User: What is the target?

Model: It is FlbD, a flagellar protein from Mobiluncus, possibly just one domain of it.

User: Here are the sequences.

Target: MIALKRLGGSEFVLNADLIERVESAPDTIIVMVDATRYIVEQTVTEVIELIREDRARLLARVEELIQEDNQKTTAPVQLSVAYSSPGKEE

Starting binder, a 92-residue minibinder: SKIAILNEVIETLKKGKDDKSIASAIDVLRYYAVISKIRKRRKLKKKSKKEIKEIEKKLKEIIKILEKEIKKSENDLYRQVKIFLKYIKKNQ

Predicted structure:
């Protein structure tokens, strides 16, 4: 999932797997596979980077879960940085 | 462990269905959809039937919670959930 901001609006999330295309006309428009359109404050370049980062995190997480299938109870040293306490504000 | 992570996602969804908890649940479903494709493509050795069955049970529970939630109202996130759940069911 990626976090975006509606033009002049609030933050919201999108499933990047459902994005069909990204347009500039002149605002950034995200077109979903069901033809739904979102006008966002991010530039086309920023949206592309968010999509790339989302895919990278997805595949890194998938690889970690596959490696757990090959493990006993002791977790591998395969850094669980993504598993470290998110929002560790004590 | 995988089951502990799935239980945490389920607990968070039961507490409150904010955008963050729904996004986390969708990402977990995305992970396991990709894992399923990789296992088929690579012909990987399957884990024990017990572990696979327990994981599938937890994933189905997440899907049921999301399906109930998206019936309560219509918004942009719930529309995305509806479309995504339709796609992953086609891969069954």

Where is the site?

Model: Binder helix 2 lies along a target helix bearing L58, V62, L65 and D69, while binder helix 4 meets the target around V13, L18 and Y38. All structures and effects here are computed: a prediction of the interface, rather than an experiment, decides each outcome.

User: What does D19G+R30N+Y32F+D76G do?

Model: It is expected to hurt. Binder N30 keeps a hydrogen bond to target D17, but R30's salt bridges to target D17 and D54 disappear, as does binder D76's to target R6. F32 loses target L65, and position 19 makes no steady contact. The lost charge pairs are a plausible cause.

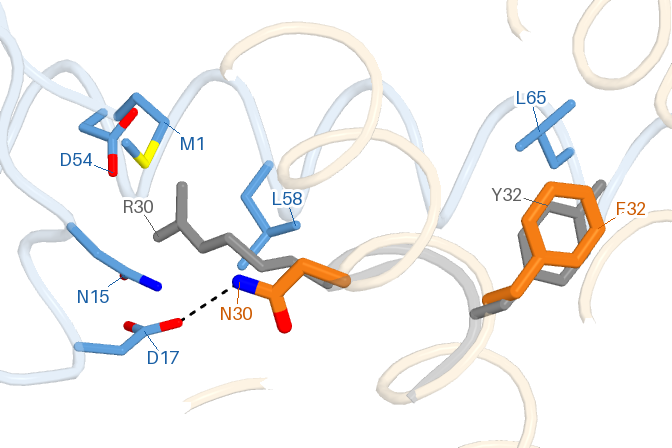
R30N and Y32F near target D17, D54 and L65, with old side chains gray, new ones orange and target residues blue. Each close-up shows one of several predicted models, with close polar atoms joined by dashes; the description keeps to bonds found in a majority of the models.

User: And D27E alone?

Model: Little change is expected. The longer acid still hydrogen-bonds to the backbone of target M1 and remains near the like charge of target D54. The start remains the running best.

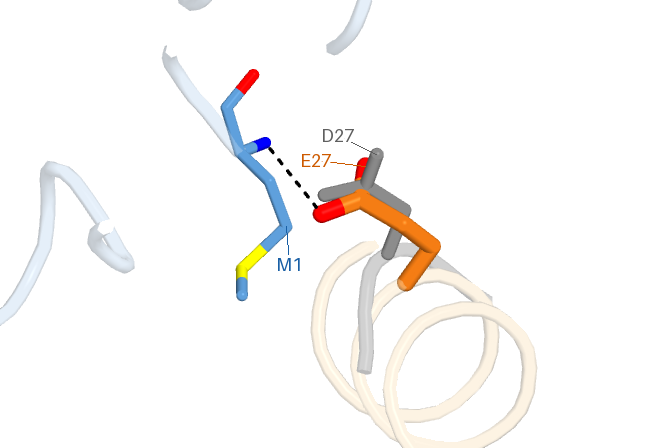
D27E beside target M1.

User: How about K2L+S24A+V34I+F84Q?

Model: This mutant is expected to hurt. Binder I34 adds target L58 and L59 to its V62 contact, Q84 hydrogen-bonds to target N15, and position 24 stays out of contact. However, leucine cannot reproduce binder K2's salt bridge to target D69 or its hydrogen bond to the L65 backbone, which may outweigh those gains.

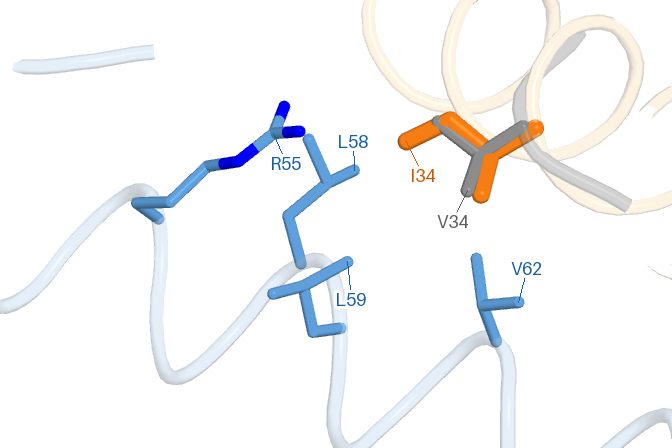
V34I with target L58, L59 and V62.

User: What about V34L?

Model: The prediction is about level. Leucine reaches target L58 as well as V62, but the extra hydrophobic contact brings no evident benefit.

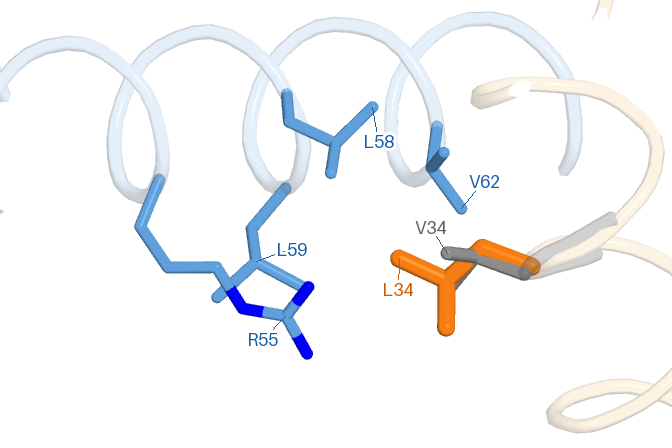
V34L with target L58, L59 and V62.

User: What happens with S1V+I5W+Y31W+V34Y?

Model: Together they are expected to hurt. Binder W31 keeps the same partners, target L58, R61 and L65, and Y34 adds target L59. Positions 1 and 5 remain marginal. The contacts do not explain the decline.

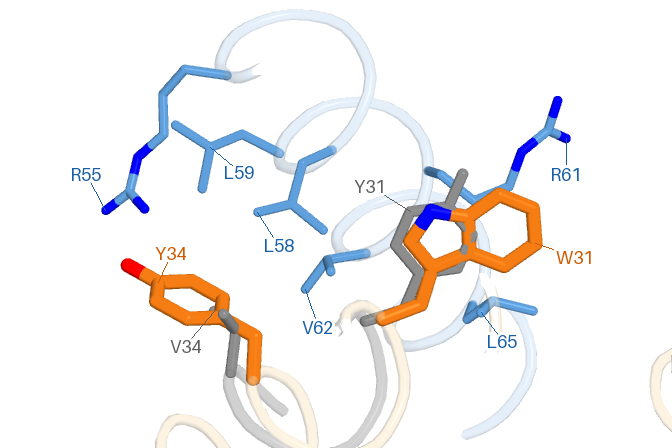
Y31W and V34Y along target L58, L59, R61, V62 and L65.

User: And K2A+D27E+I38N+Q80F?

Model: Expect this to hurt badly; no reliable bound arrangement is predicted. The replacements remove binder K2's charge, make position 38 polar beside target I66, and eliminate Q80's hydrogen bonds to the backbone of target V13 and N15. D27E was harmless alone, so suspicion falls on the others.

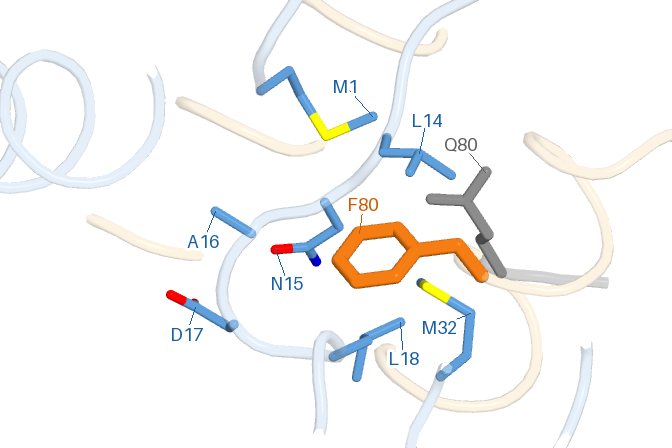
Q80F laid onto the earlier design's pose, near target L14, N15, L18 and M32.

User: What does I35Y do?

Model: It is expected to help, and becomes the running best. Isoleucine touched target V62 and L65; tyrosine lies against L65, I66 and D69 and hydrogen-bonds to D69. A ring tipped with a hydroxyl seems suited to this boundary between hydrophobic and acidic surface. Binder K2 also gains a salt bridge to target E68, and R30 a hydrogen bond to target N15.

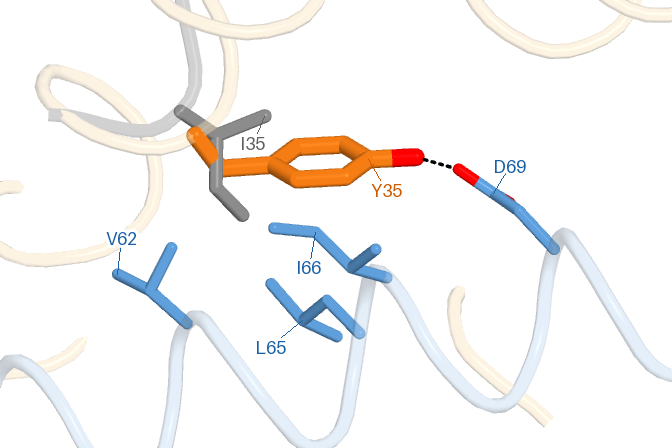
I35Y with target V62, L65, I66 and D69.

User: How does K2R+A23L+Y31F+Q80R compare with that?

Model: It is expected to hurt. Binder R2 keeps its bridge to target D69 but loses E68, and F31 lacks the hydroxyl that bonded to target R61. R80 trades the target N15 backbone bond for one to Y38, while L23 shifts from target M1 to V13. The disrupted polar contacts may be responsible.

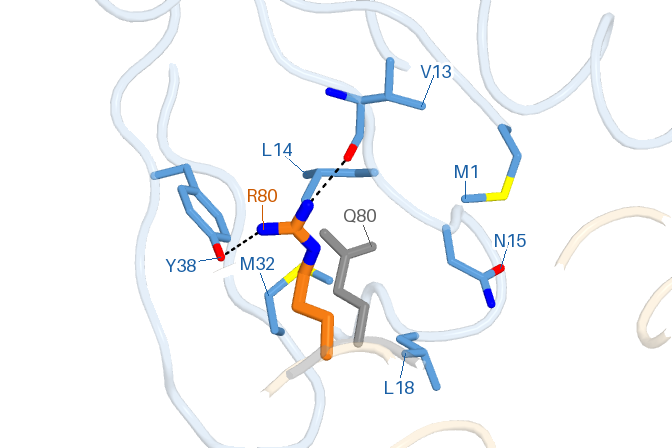
Q80R among target V13, L14, N15 and Y38.

User: And K37I?

Model: It should make little difference. Neither side chain steadily touches the target, although binder K47 picks up a salt bridge to target D69.

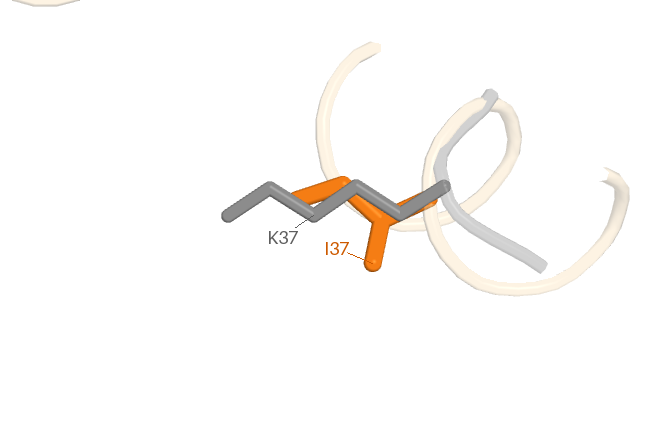
K37I, with no target residue close enough to draw.

User: What about I83T?

Model: Again the prediction hardly moves. The smaller threonine keeps target L18 and loses D34, suggesting that the latter contact is dispensable.

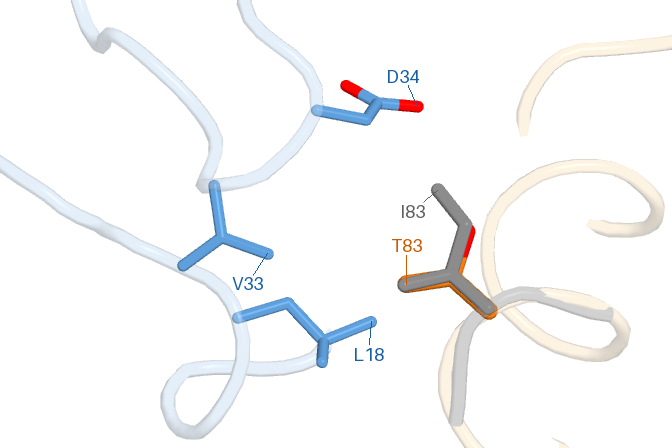
I83T near target L18, V33 and D34.

User: How does I26W+R30L+Y31F+R42A fare?

Model: It is expected to hurt severely, leaving no trustworthy model of the complex. Leucine cannot form binder R30's salt bridges to target D17 and D54, F31 cannot hydrogen-bond to target R61, and W26 adds bulk beside target M1. R42 had no steady partner. Losing the charge at 30 is a likely contributor, though untested alone.

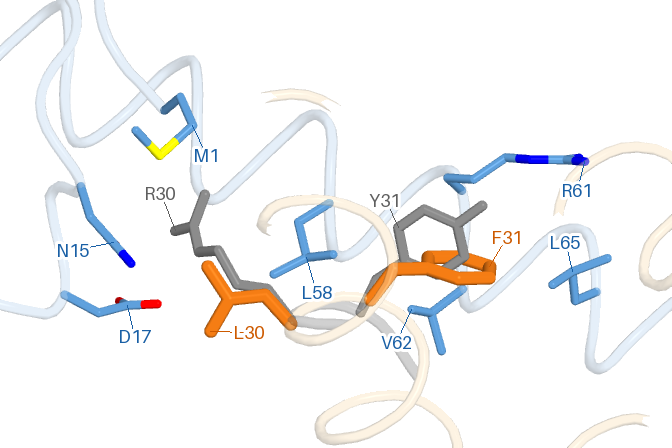
Y31F and R30L near target D17, L58 and R61.

User: And K2I+Y35L+R42K+K49G?

Model: These replacements are expected to hurt. Binder L35 touches target V62 and I66 but loses L65 and the hydrogen bond to D69. I2 gives up lysine's bridges to target E68 and D69, while positions 42 and 49 make no steady contact. Abandoning that acidic patch probably matters.

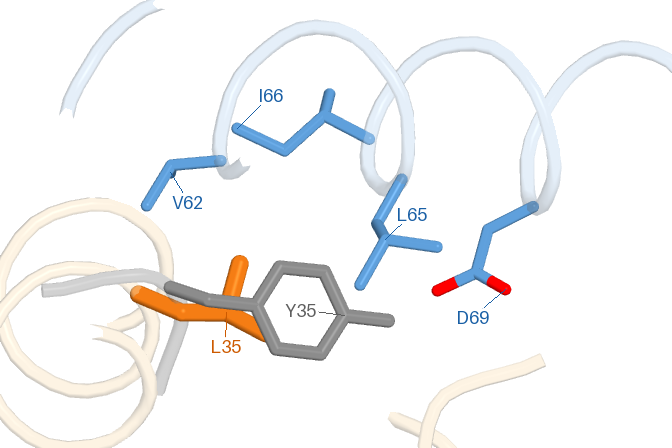
Y35L with target V62, L65, I66 and D69.

User: What of A23I+D27E+Y32F+K47V?

Model: The combination is expected to help and is now the running best. Binder I23 spans target M1 and V13, where alanine reached only M1, and V47 newly rests against target D69. E27 and F32 keep their predecessors' contacts. Nearby binder K46 gains target N70, and F84 gains target L18. Added packing may explain the result, but no single replacement can be credited.

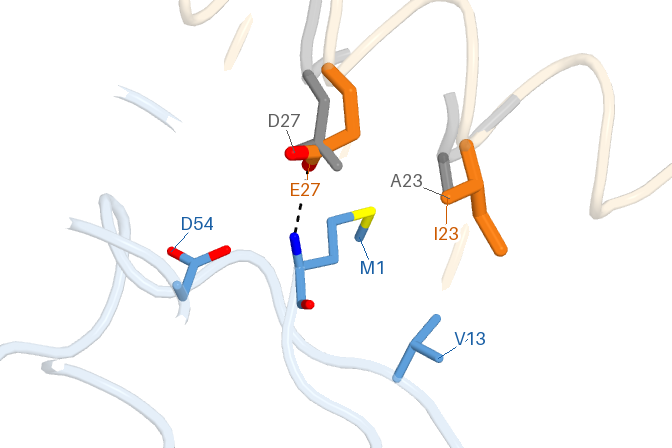
D27E and A23I near target M1, V13 and D54.

User: Then I38W?

Model: No real change is expected. Isoleucine only grazed target V62 and I66, whereas tryptophan covers both and L59. As at binder position 34, more contact here brings no evident gain.

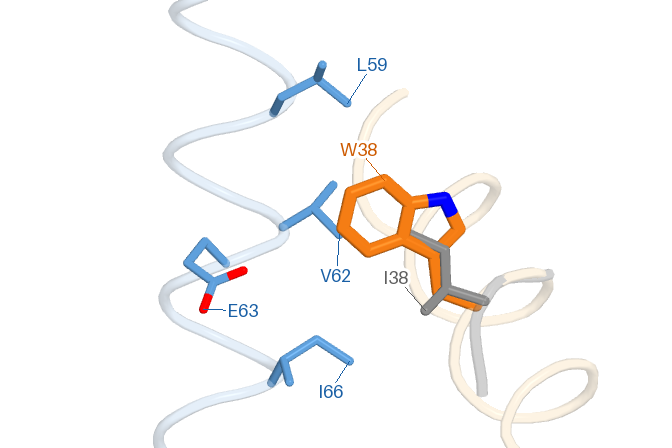
I38W with target L59, V62 and I66.

User: What about I23F+R30K+L77M+F84L?

Model: This is expected to hurt greatly. Binder F23 keeps target M1 and V13, and K30 retains both salt bridges. L84 loosens from target L18, M77 has no steady partner, and binder Q80 loses its bond to the target V13 backbone. These modest changes do not fully explain so large a drop.

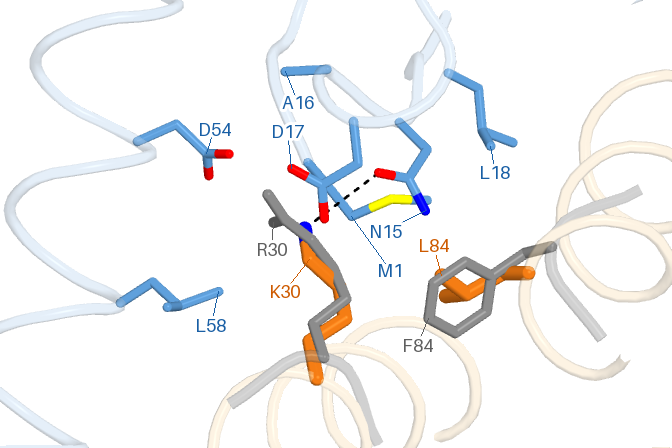
R30K and F84L near target N15, D17, L18 and D54.

User: And I26M+E51K+L77Q+F84M?

Model: The mutant is expected to hurt. Binder M26 packs against target M1 and Q77 bonds to the target V13 backbone, but K51 loses glutamate's salt bridge to target K72, and M84 merely brushes target L18. Binder Y31 also loses its bond to target R61. Any of these losses could contribute.

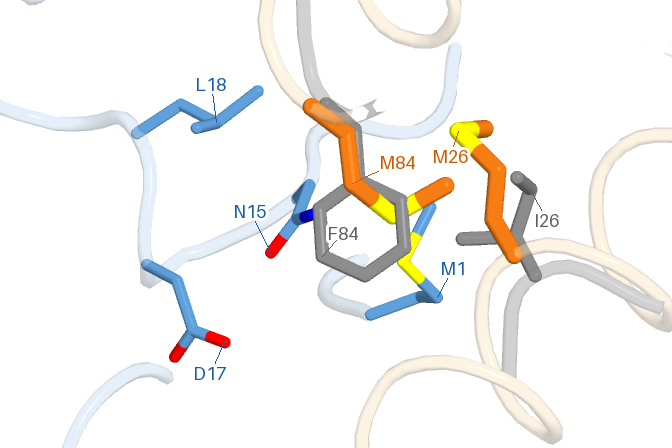
F84M and I26M near target M1, N15 and L18.

User: What does L77Y do?

Model: It is expected to hurt. Like leucine, tyrosine only skims target M1 and V13, yet hydrogen bonds vanish elsewhere, from binder Y31 to target R61 and binder D76 to target Y38. The larger ring may disturb how the binder sits.

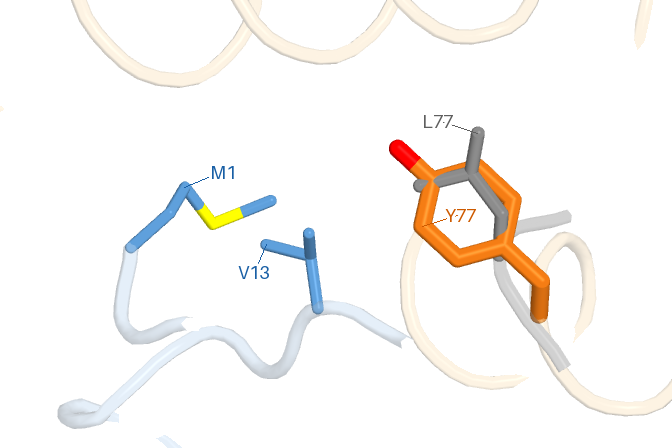
L77Y near target M1 and V13.

User: Which design is best overall?

Model: It carries I35Y together with A23I+D27E+Y32F+K47V, and has a confidently predicted interface that improves on the start.

Final binder: SKIAILNEVIETLKKGKDDKSIISAIEVLRYFAVYSKIRKRRKLKKVSKKEIKEIEKKLKEIIKILEKEIKKSENDLYRQVKIFLKYIKKNQ

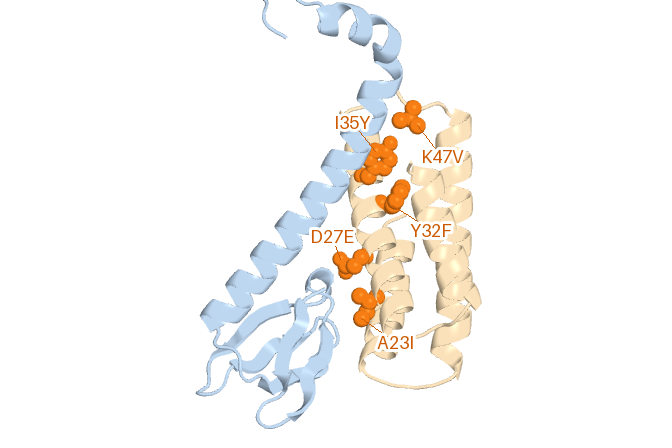
The final complex, target pale blue and binder pale orange, with side chains that differ from the start as orange spheres.

User: So what does this target want from a binder?

Model: The predictions favor hydrophobic packing bordered by matched polar groups. The clearest preference is tyrosine at binder 35, covering target L65 and I66 while bonding to D69.

Evidence from combined replacements also favors keeping binder K2 by target E68 and D69, R30 by D17 and D54, and Y31 by L58, R61 and L65. It supports binder Q80 against the target V13 and N15 backbone, F84 on target L18, and I23 across target M1 and V13. Binder D76 and E51 supply acids for target R6 and K72.

Extra bulk at binder 34 or 38 earns no predicted gain, and 37 and 83 tolerate the replacements tried. Avoid tyrosine at binder 77, and be wary of removing the charges at 2 and 30 or the hydrogen-bonding groups at 31, 35 and 80.